# Substitutions in an antibody Fv against a helix-turn-helix protein

The target is a helix-turn-helix domain-containing protein from Cyanobacteriota.

Target sequence: MEPNEFCRRWVDMPPDERGYYKACVKALAQATGLSERTVEGWGKDFTKRPEYVLNILRKEDIINQIRQLVLPPDAIKE

Starting Fv, with heavy (H:) and light (L:) chains each numbered sequentially: VH: EVQLVESGGGLIQPGGSLRLSCAASGLTVSDYAMSWVRQAPGKGLEWVSVLYRRRPTQYAGSVKGRFTISRDNSKNTLYLQMNSLRAEDTAVYYCAREAVTYDNGVWGQGTTVTVSS VL: DIQMTQSPSSLSASVGDRVTITCRASQSVGYYLNWYQQKPGKAPKLLIYAADDLASGVPSRFSGSGSGTDFTLTISSLQPEDFATYYCQQTYDASTSTFGPGTKVDIK

Structure prediction before any mutation:
């Protein structure tokens, strides 16, 4: 799973608002166990990531889906 | 066609109040983060405020406590209420949809506020 | 607040010249940096978003580069219509946005 797809699914923020990139960096660092500085090195779309990151994020995506089955997601309101 | 049209600028004395309006067409103001940006005569651009969809409203330190950004969804209009105006608030005020990660930014033509005794 | 600086503050160049303008942020803004063109009496026009993405309808002679703290706007071959002031803007921080002080480009 590519990092930008992971962020689109699990970062609870509109991607067109300020702070989305920072939230993505934080979420990816947390999911991979890597530093935020390392994640920032993957470029603006995170496409320059190491290949092994794809498998980690796929597994984290599955874990997050399981979490949703246990806890109902909150509605996002403006 | 997406369009933002500012109005409500004018000449006001220091300490006065003024409300700017930004009428939108071709976009729904409640769907996007909306900003005010100002430019004093002969000076650069200064961000003033942003109204987010779901996040806390933010203000530049120079206007916090005096200015209030808001919207009226039924009129598809963004507002800037300016209180306790000072000479340094003299500027052209632009309404804008922010471009952050997409080529979707839109700016109005601006409205002029002059604060002078 | 994230401070933005621009260099040079002004420049004069001839039609056909390659023009380079720099923008520096006081702390990392990732790729969240816009470039605007503004002509006298007009609203700013978006040229570049996300550091290096060209806005729709903007000529290909404009390009952006950089990430983190150091950013560059390049005009590969200056045209008469490029006489303007150019601003960078960081859009990284959710609390505040800041613009650079501007770079005025004059034709020799």
């Amino acid at each position: 799973m590519e990092p930008n797809e992971f962020c689109r699914r699990w970062v609870d923020m509109p991607p067109d608002e300020r702070g989305y990139y920072k939230a993505c960096v934080k979420a990816l660092a947390q999911a991979t166990g890597l530093s935020e500085r390392t994640v920032e090195g993957w470029g603006k779309d995170f496409t320059k990531r190491p290949e092994y990151v794809l498998n980690i994020l796929r597994k984290e995506d599955i874990i997050n889906q399981i979490r949703q089955l246990v806890l109902p997601p909150d509605a996002i309101k403006e | 066609e997406v369009q933002l049209v500012e109005s409500g600028g004018g000449l006001i004395q220091p300490g006065g109040s003024l409300r700017l309006s930004c009428a939108a067409s071709g976009l729904t103001v409640s769907d996007y983060a909306m900003s005010w940006v100002r430019q004093a005569p002969g000076k650069g651009l200064e961000w003033v405020s942003v109204l987010y969809r779901r996040r806390p409203t933010q203000y530049a330190g120079s206007v916090k406590g005096r200015f209030t950004i808001s919207r009226d969804n039924s009129k598809n209009t963004l507002y800037l209420q300016m209180n306790s105006l000072r000479a340094e608030d003299t500027a052209v005020y632009y309404c804008a949809r922010e471009a952050v990660t997409y080529d979707n930014g839109v700016w109005g033509q601006g409205t002029t506020v002059t604060v002078s005794s | 607040d994230i401070q933005m600086t621009q260099s040079p503050s002004s420049l004069s160049a001839s039609v056909g010249d390659r023009v380079t303008i720099t923008c520096r942020a006081s702390q990392s803004v990732g790729y969240y940096l816009n470039w605007y063109q503004q002509k006298p009496g007009k609203a700013p026009k978006l040229l570049i978003y996300a550091a290096d993405d060209l806005a729709s309808g903007v000529p290909s002679r404009f390009s952006g580069s950089g990430s983190g703290t150091d950013f560059t706007l390049t005009i590969s071959s200056l045209q008469p219509e490029d006489f303007a002031t150019y601003y960078c803007q960081q859009t990284y921080d959710a609390s505040t946005s800041t613009f650079g002080p501007g770079t005025k480009v004059d034709i020799k």

All structures and binding outcomes here are predicted by computation, and none is measured in a laboratory.

## H:R53T

Problem: In CDR-H2, H:R53 rests against target P14 and hydrogen-bonds through its backbone to target E17. Is weaker binding predicted with threonine here?

Solution: No, better binding is predicted, and H:R53T is carried forward as the running best. Threonine keeps the backbone bond, adds a side-chain hydrogen bond to target E17 and packs against it. H:R55 gains a salt bridge to the same glutamate, while H:W47 and H:E98 lose packing on target R18. Closer engagement of the glutamate probably outweighs the losses.

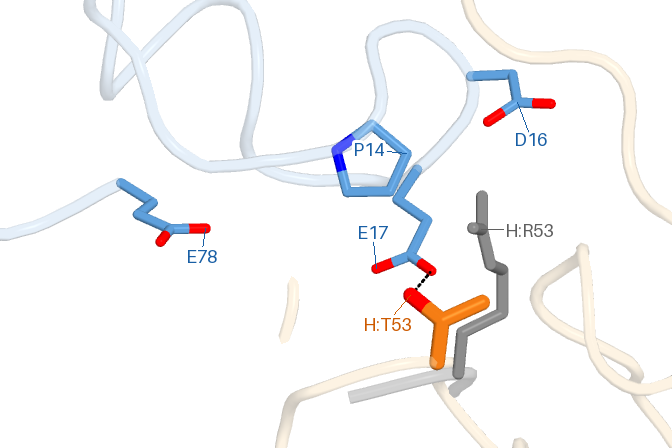
H:R53T, with the old side chain gray, the new one orange, and target P14, D16, E17 and E78 blue. Here and below, any dashes link polar atoms that lie close in one sampled model; the text counts only contacts that most of the models share.

## L:Y31S

Problem: L:Y31, in CDR-L1, lies against target G43 and K44. Is the serine version predicted to bind better than the running best?

Solution: No, it is predicted to be a far poorer binder. Its position on the target is uncertain, so its contacts are unknown. Serine is probably too small to cover the surface that the ring covers.

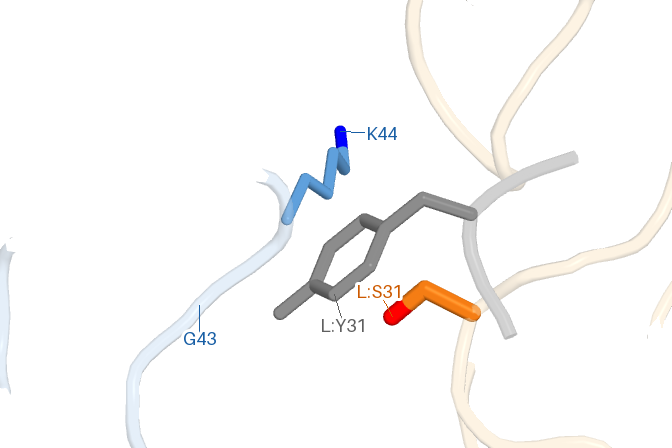
L:Y31S beside target G43 and K44.

## L:Y92M

Problem: L:Y92, in CDR-L3, packs against target Y21 and K22 and shares a main-chain hydrogen bond with target G19. Does methionine make the modelled binder less sticky?

Solution: Yes, much less sticky in the prediction, with no dependable binding geometry. Methionine could still offer the backbone bond, which suggests that the flat aromatic ring is what matters against this helix.

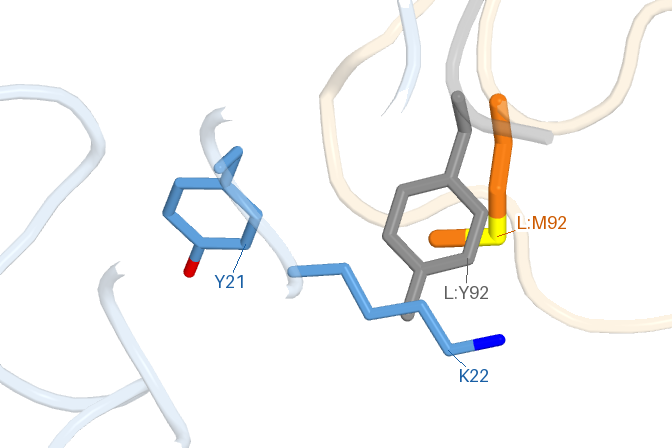
L:Y92M laid onto the earlier design's pose, with target Y21 and K22.

## L:Y31R

Problem: Arginine replaces L:Y31, the ring against target G43 and K44. Does the mutant lose or gain predicted affinity?

Solution: It loses a great deal of predicted affinity and cannot be placed reliably. Arginine may repel target K44, but since neutral serine also fares badly, loss of the ring is the simpler explanation.

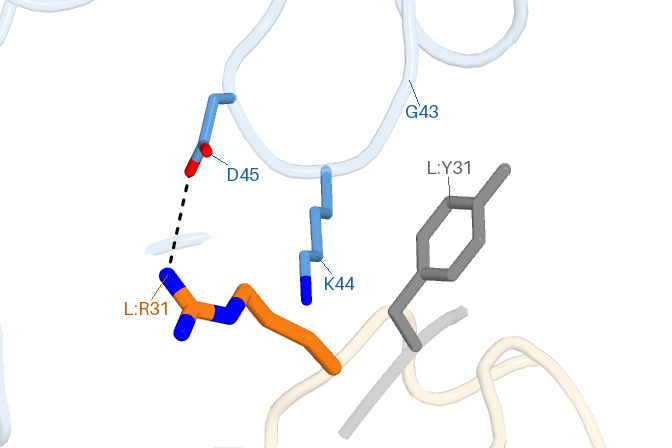
L:Y31R with target G43, K44 and D45.

## L:S97Y

Problem: In the running best, L:S97 of CDR-L3 only grazes target R18. Is weaker binding expected with tyrosine here?

Solution: Yes, much weaker binding is expected. No trustworthy arrangement emerges, but a large ring may crowd the place where both binder chains meet around target R18.

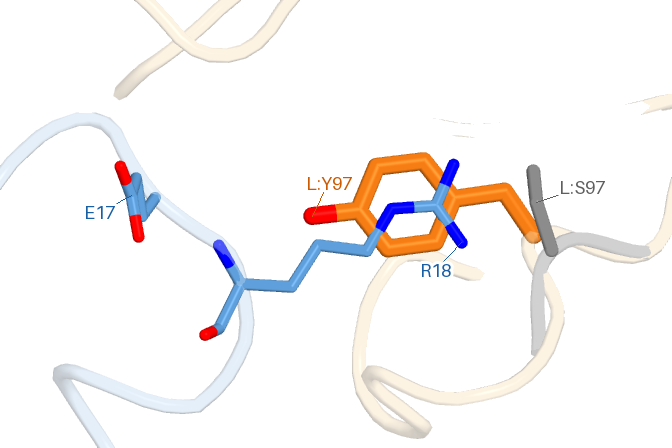
L:S97Y superimposed on the earlier design's pose, near target E17 and R18.

## L:D52G

Problem: L:D52, in CDR-L2, forms a salt bridge with target K44. Is the glycine version expected to be a better binder?

Solution: No, it is expected to be far poorer, and its contacts are unresolved. Glycine removes a negative charge beside the lysine and may also loosen the loop. The neighboring L:D53 apparently cannot compensate.

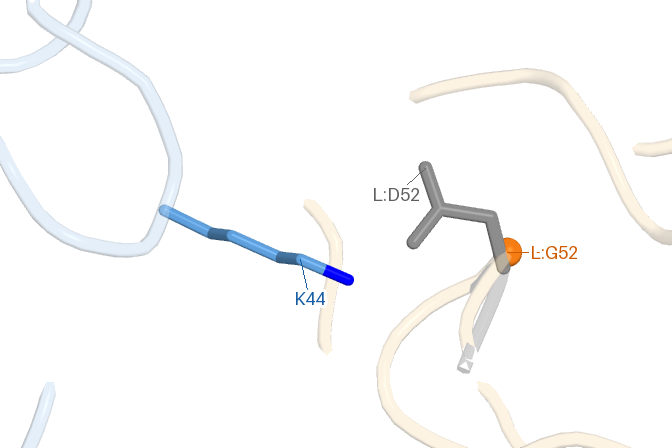
L:D52G overlaid on the earlier design's pose, with target K44.

## H:A33W

Problem: The methyl group of H:A33, in CDR-H1, sits against target E17. With tryptophan here, does the modelled binder become less sticky?

Solution: Yes, it is computed to be far less sticky. Its placement is unclear, but the bulky indole plausibly takes up room that the target loop needs.

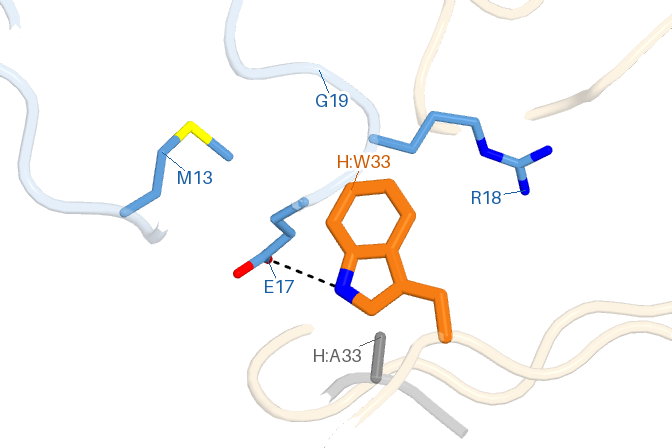
H:A33W with target M13, E17, R18 and G19.

## L:D93Y

Problem: L:D93, in CDR-L3, makes only glancing contact with target R18. Does a tyrosine substitution lose or gain predicted affinity?

Solution: It loses predicted affinity, and the complex is too uncertain to assign contacts. The faint original contact explains little, though aspartate's charge may suit the positive target residues R18 and K22.

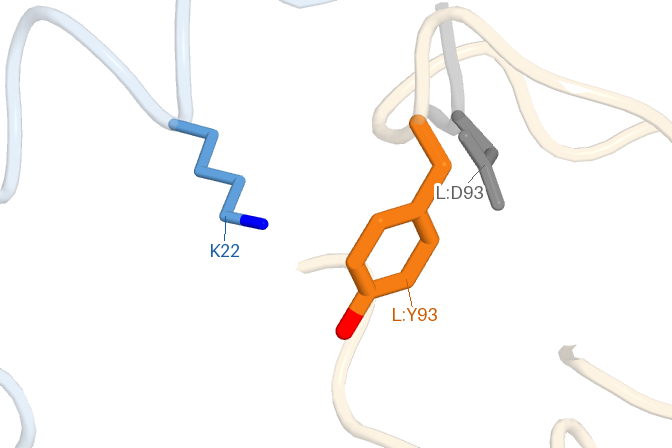
L:D93Y near target K22.

## H:A33H

Problem: Histidine replaces H:A33, which nestles against target E17. Is this mutant expected to bind less well than the running best?

Solution: Yes, far weaker binding is predicted, with no reliable fit to the target. Histidine is smaller and more polar than tryptophan, yet both are much larger than alanine, so limited space is the likely shared problem.

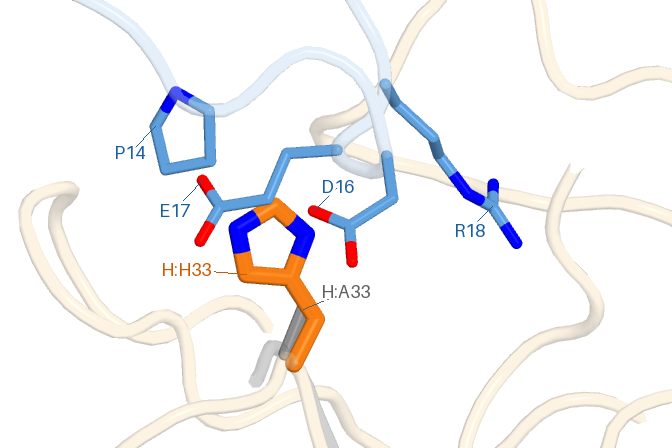
H:A33H laid onto the earlier design's pose, with target P14, D16, E17 and R18.

## H:Y32L

Problem: H:Y32, in CDR-H1, just brushes target D16. Is the leucine version predicted to be the better binder?

Solution: No, it is predicted to be much poorer, and its orientation is in doubt. So slight a contact does not explain so large a loss. The tyrosine may help shape the binder's own loops.

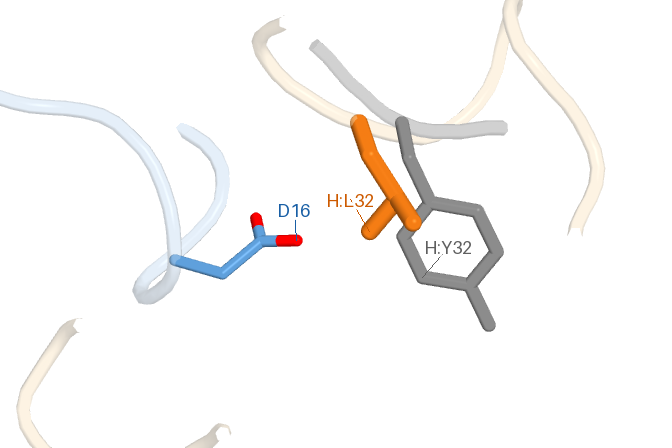
H:Y32L beside target D16.

## L:A50E

Problem: L:A50, in CDR-L2, hydrogen-bonds through its backbone to target K44. Does glutamate make the modelled binder less sticky?

Solution: Yes, far less sticky by prediction, with no credible placement. An acid near a lysine can be favorable, but L:D52 and L:D53 already pair with this one. A further acid may crowd the site or repel those neighbors.

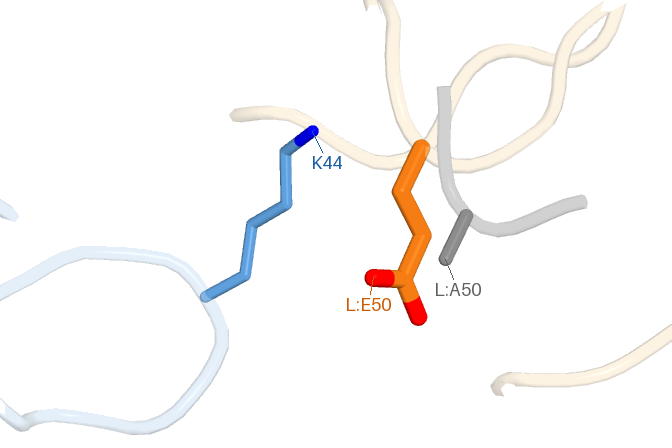
L:A50E next to target K44.

## H:Y102W

Problem: H:Y102, in CDR-H3, leans on target P15 and D16. Does the tryptophan mutant lose or gain predicted affinity?

Solution: It loses predicted affinity, and its new contacts cannot be established. Being aromatic seems insufficient here: tyrosine's narrower shape or its hydroxyl may suit the target loop better.

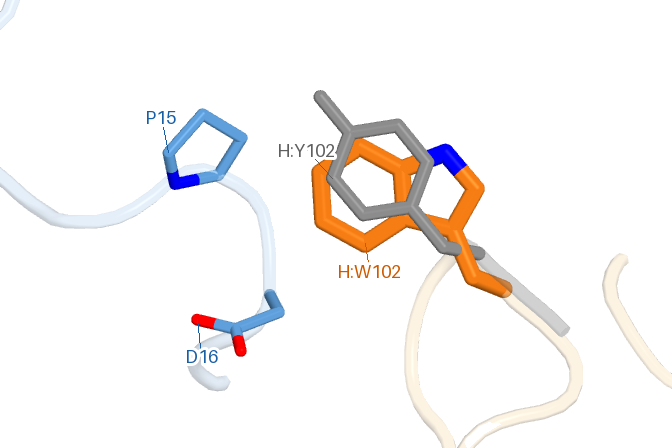
H:Y102W with target P15 and D16.

## L:Y32V

Problem: L:Y32, in CDR-L1, packs against target Y21. Is weaker binding expected with valine in its place?

Solution: No, far better binding is expected, and L:Y32V joins H:R53T in the running best. Valine still touches target Y21, and H:W47 regains its packing on target R18. Meanwhile, target E17 loses its packing with H:T53 and its salt bridge with H:R55, and H:T101 loses a hydrogen bond to the backbone of target P15.

These contacts alone do not explain the gain. A compact hydrophobic side chain may let the target settle more comfortably between the chains.

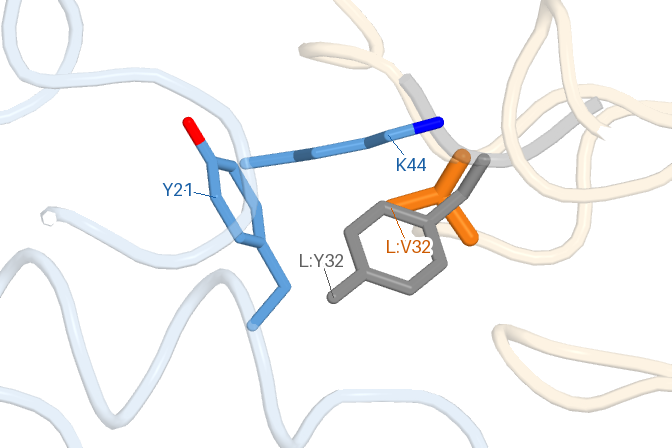
L:Y32V with target Y21 and K44.

## H:Y52F

Problem: H:Y52, in CDR-H2, lies along target E17 and R18. Is the phenylalanine version predicted to bind better than the new running best?

Solution: No, they are predicted to be on par, so tyrosine stays. Phenylalanine touches the same residues, while target R18 gains packing with H:E98, L:T91 and L:S97 and loses it with L:A94. The ring appears to do the work without needing its hydroxyl.

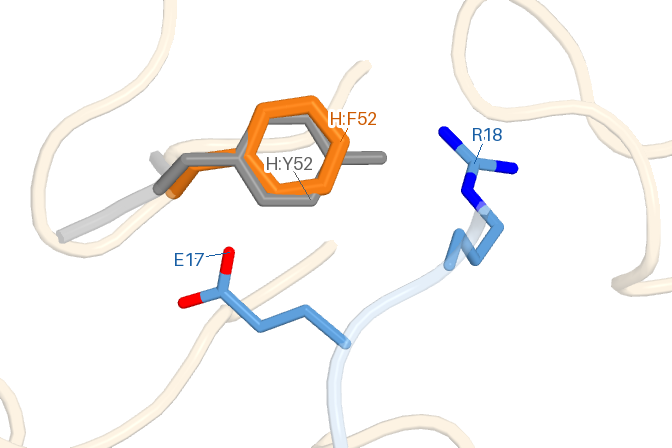
H:Y52F beside target E17 and R18.

## L:T96Y

Problem: L:T96, in CDR-L3, scarcely reaches target R18. With tyrosine here, does the modelled binder become less sticky?

Solution: No, it is predicted to be about equally sticky, and the running best is unchanged. Tyrosine also only skims target R18, suggesting that the added bulk lies mostly outside the interface.

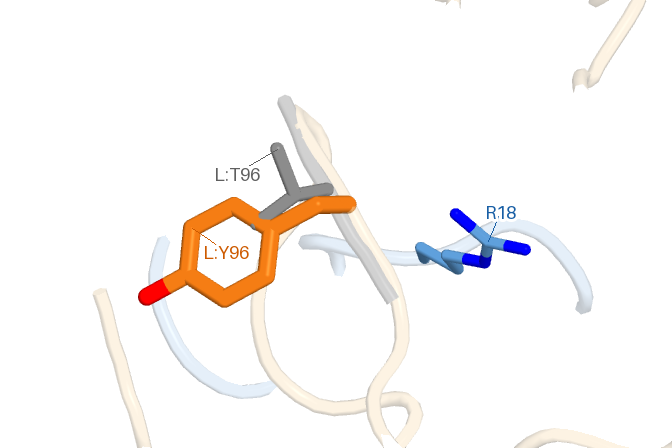
L:T96Y near target R18.

## L:T91V

Problem: L:T91, in CDR-L3, lightly touches target R18 and G19. Does the valine mutant lose or gain predicted affinity?

Solution: Neither gain nor loss is predicted, so threonine stays. Valine and L:S97 now pack against target R18, while L:A94 ceases to, and H:T101 recovers its bond to the backbone of target P15. Valine and threonine have similar shapes, which probably makes them interchangeable here.

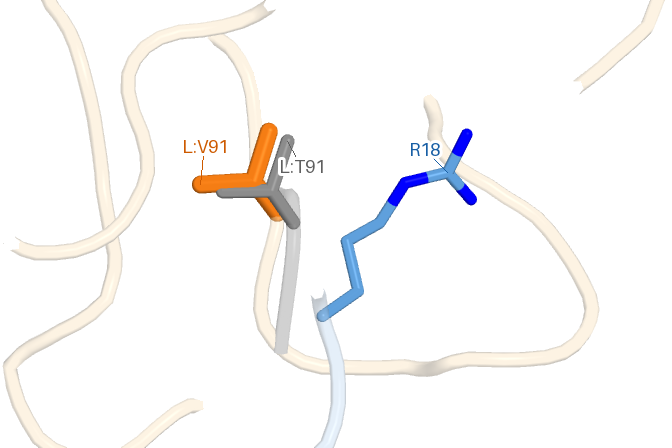
L:T91V beside target R18.

## The design with H:R53T and L:Y32V

The best design overall carries H:R53T and L:Y32V. It is predicted to bind far better than the starting Fv, with moderate confidence in the modelled interface.

Final sequence: VH: EVQLVESGGGLIQPGGSLRLSCAASGLTVSDYAMSWVRQAPGKGLEWVSVLYTRRPTQYAGSVKGRFTISRDNSKNTLYLQMNSLRAEDTAVYYCAREAVTYDNGVWGQGTTVTVSS VL: DIQMTQSPSSLSASVGDRVTITCRASQSVGYVLNWYQQKPGKAPKLLIYAADDLASGVPSRFSGSGSGTDFTLTISSLQPEDFATYYCQQTYDASTSTFGPGTKVDIK

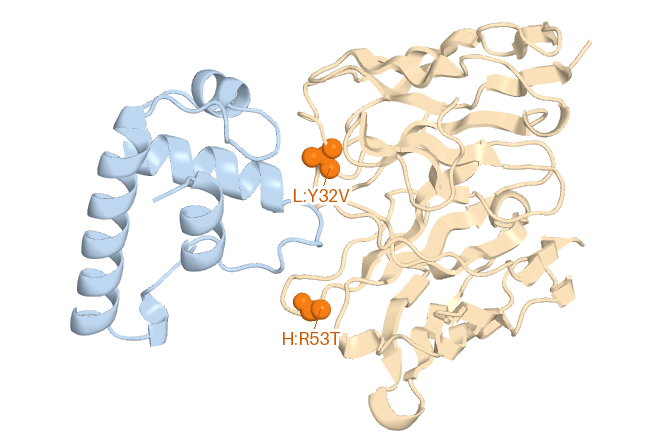
The whole final complex, with the target pale blue, the binder pale orange, and the H:R53T and L:Y32V side chains as orange spheres.

## What this target wants from a binder

The predictions favor a binder that cradles the target loop from D12 to G19. Target E17 suits small neighbors: alanine at H:33 and a hydrogen-bonding threonine at H:53. Target R18 pairs with the acid H:E98 and rests against H:W47, H:V100 and a ring at H:52, where tyrosine and phenylalanine serve alike. Tyrosine is preferred to tryptophan at H:102. In the final model, H:R54 and H:R97 also form salt bridges with target D12 and D16, respectively, though no mutant tests them.

Around target Y21, K22 and K44, the predictions favor tyrosines at L:31 and L:92, a compact valine at L:32, and aspartate at L:52, which shares the lysine with L:D53.

They disfavor bulky rings at H:33, L:93 and L:97, an extra acid at L:50, and leucine in place of H:Y32. Light contact does not mean that a position is free to change, and added contacts need not improve predicted binding. Side chains that fit the available space appear to matter more.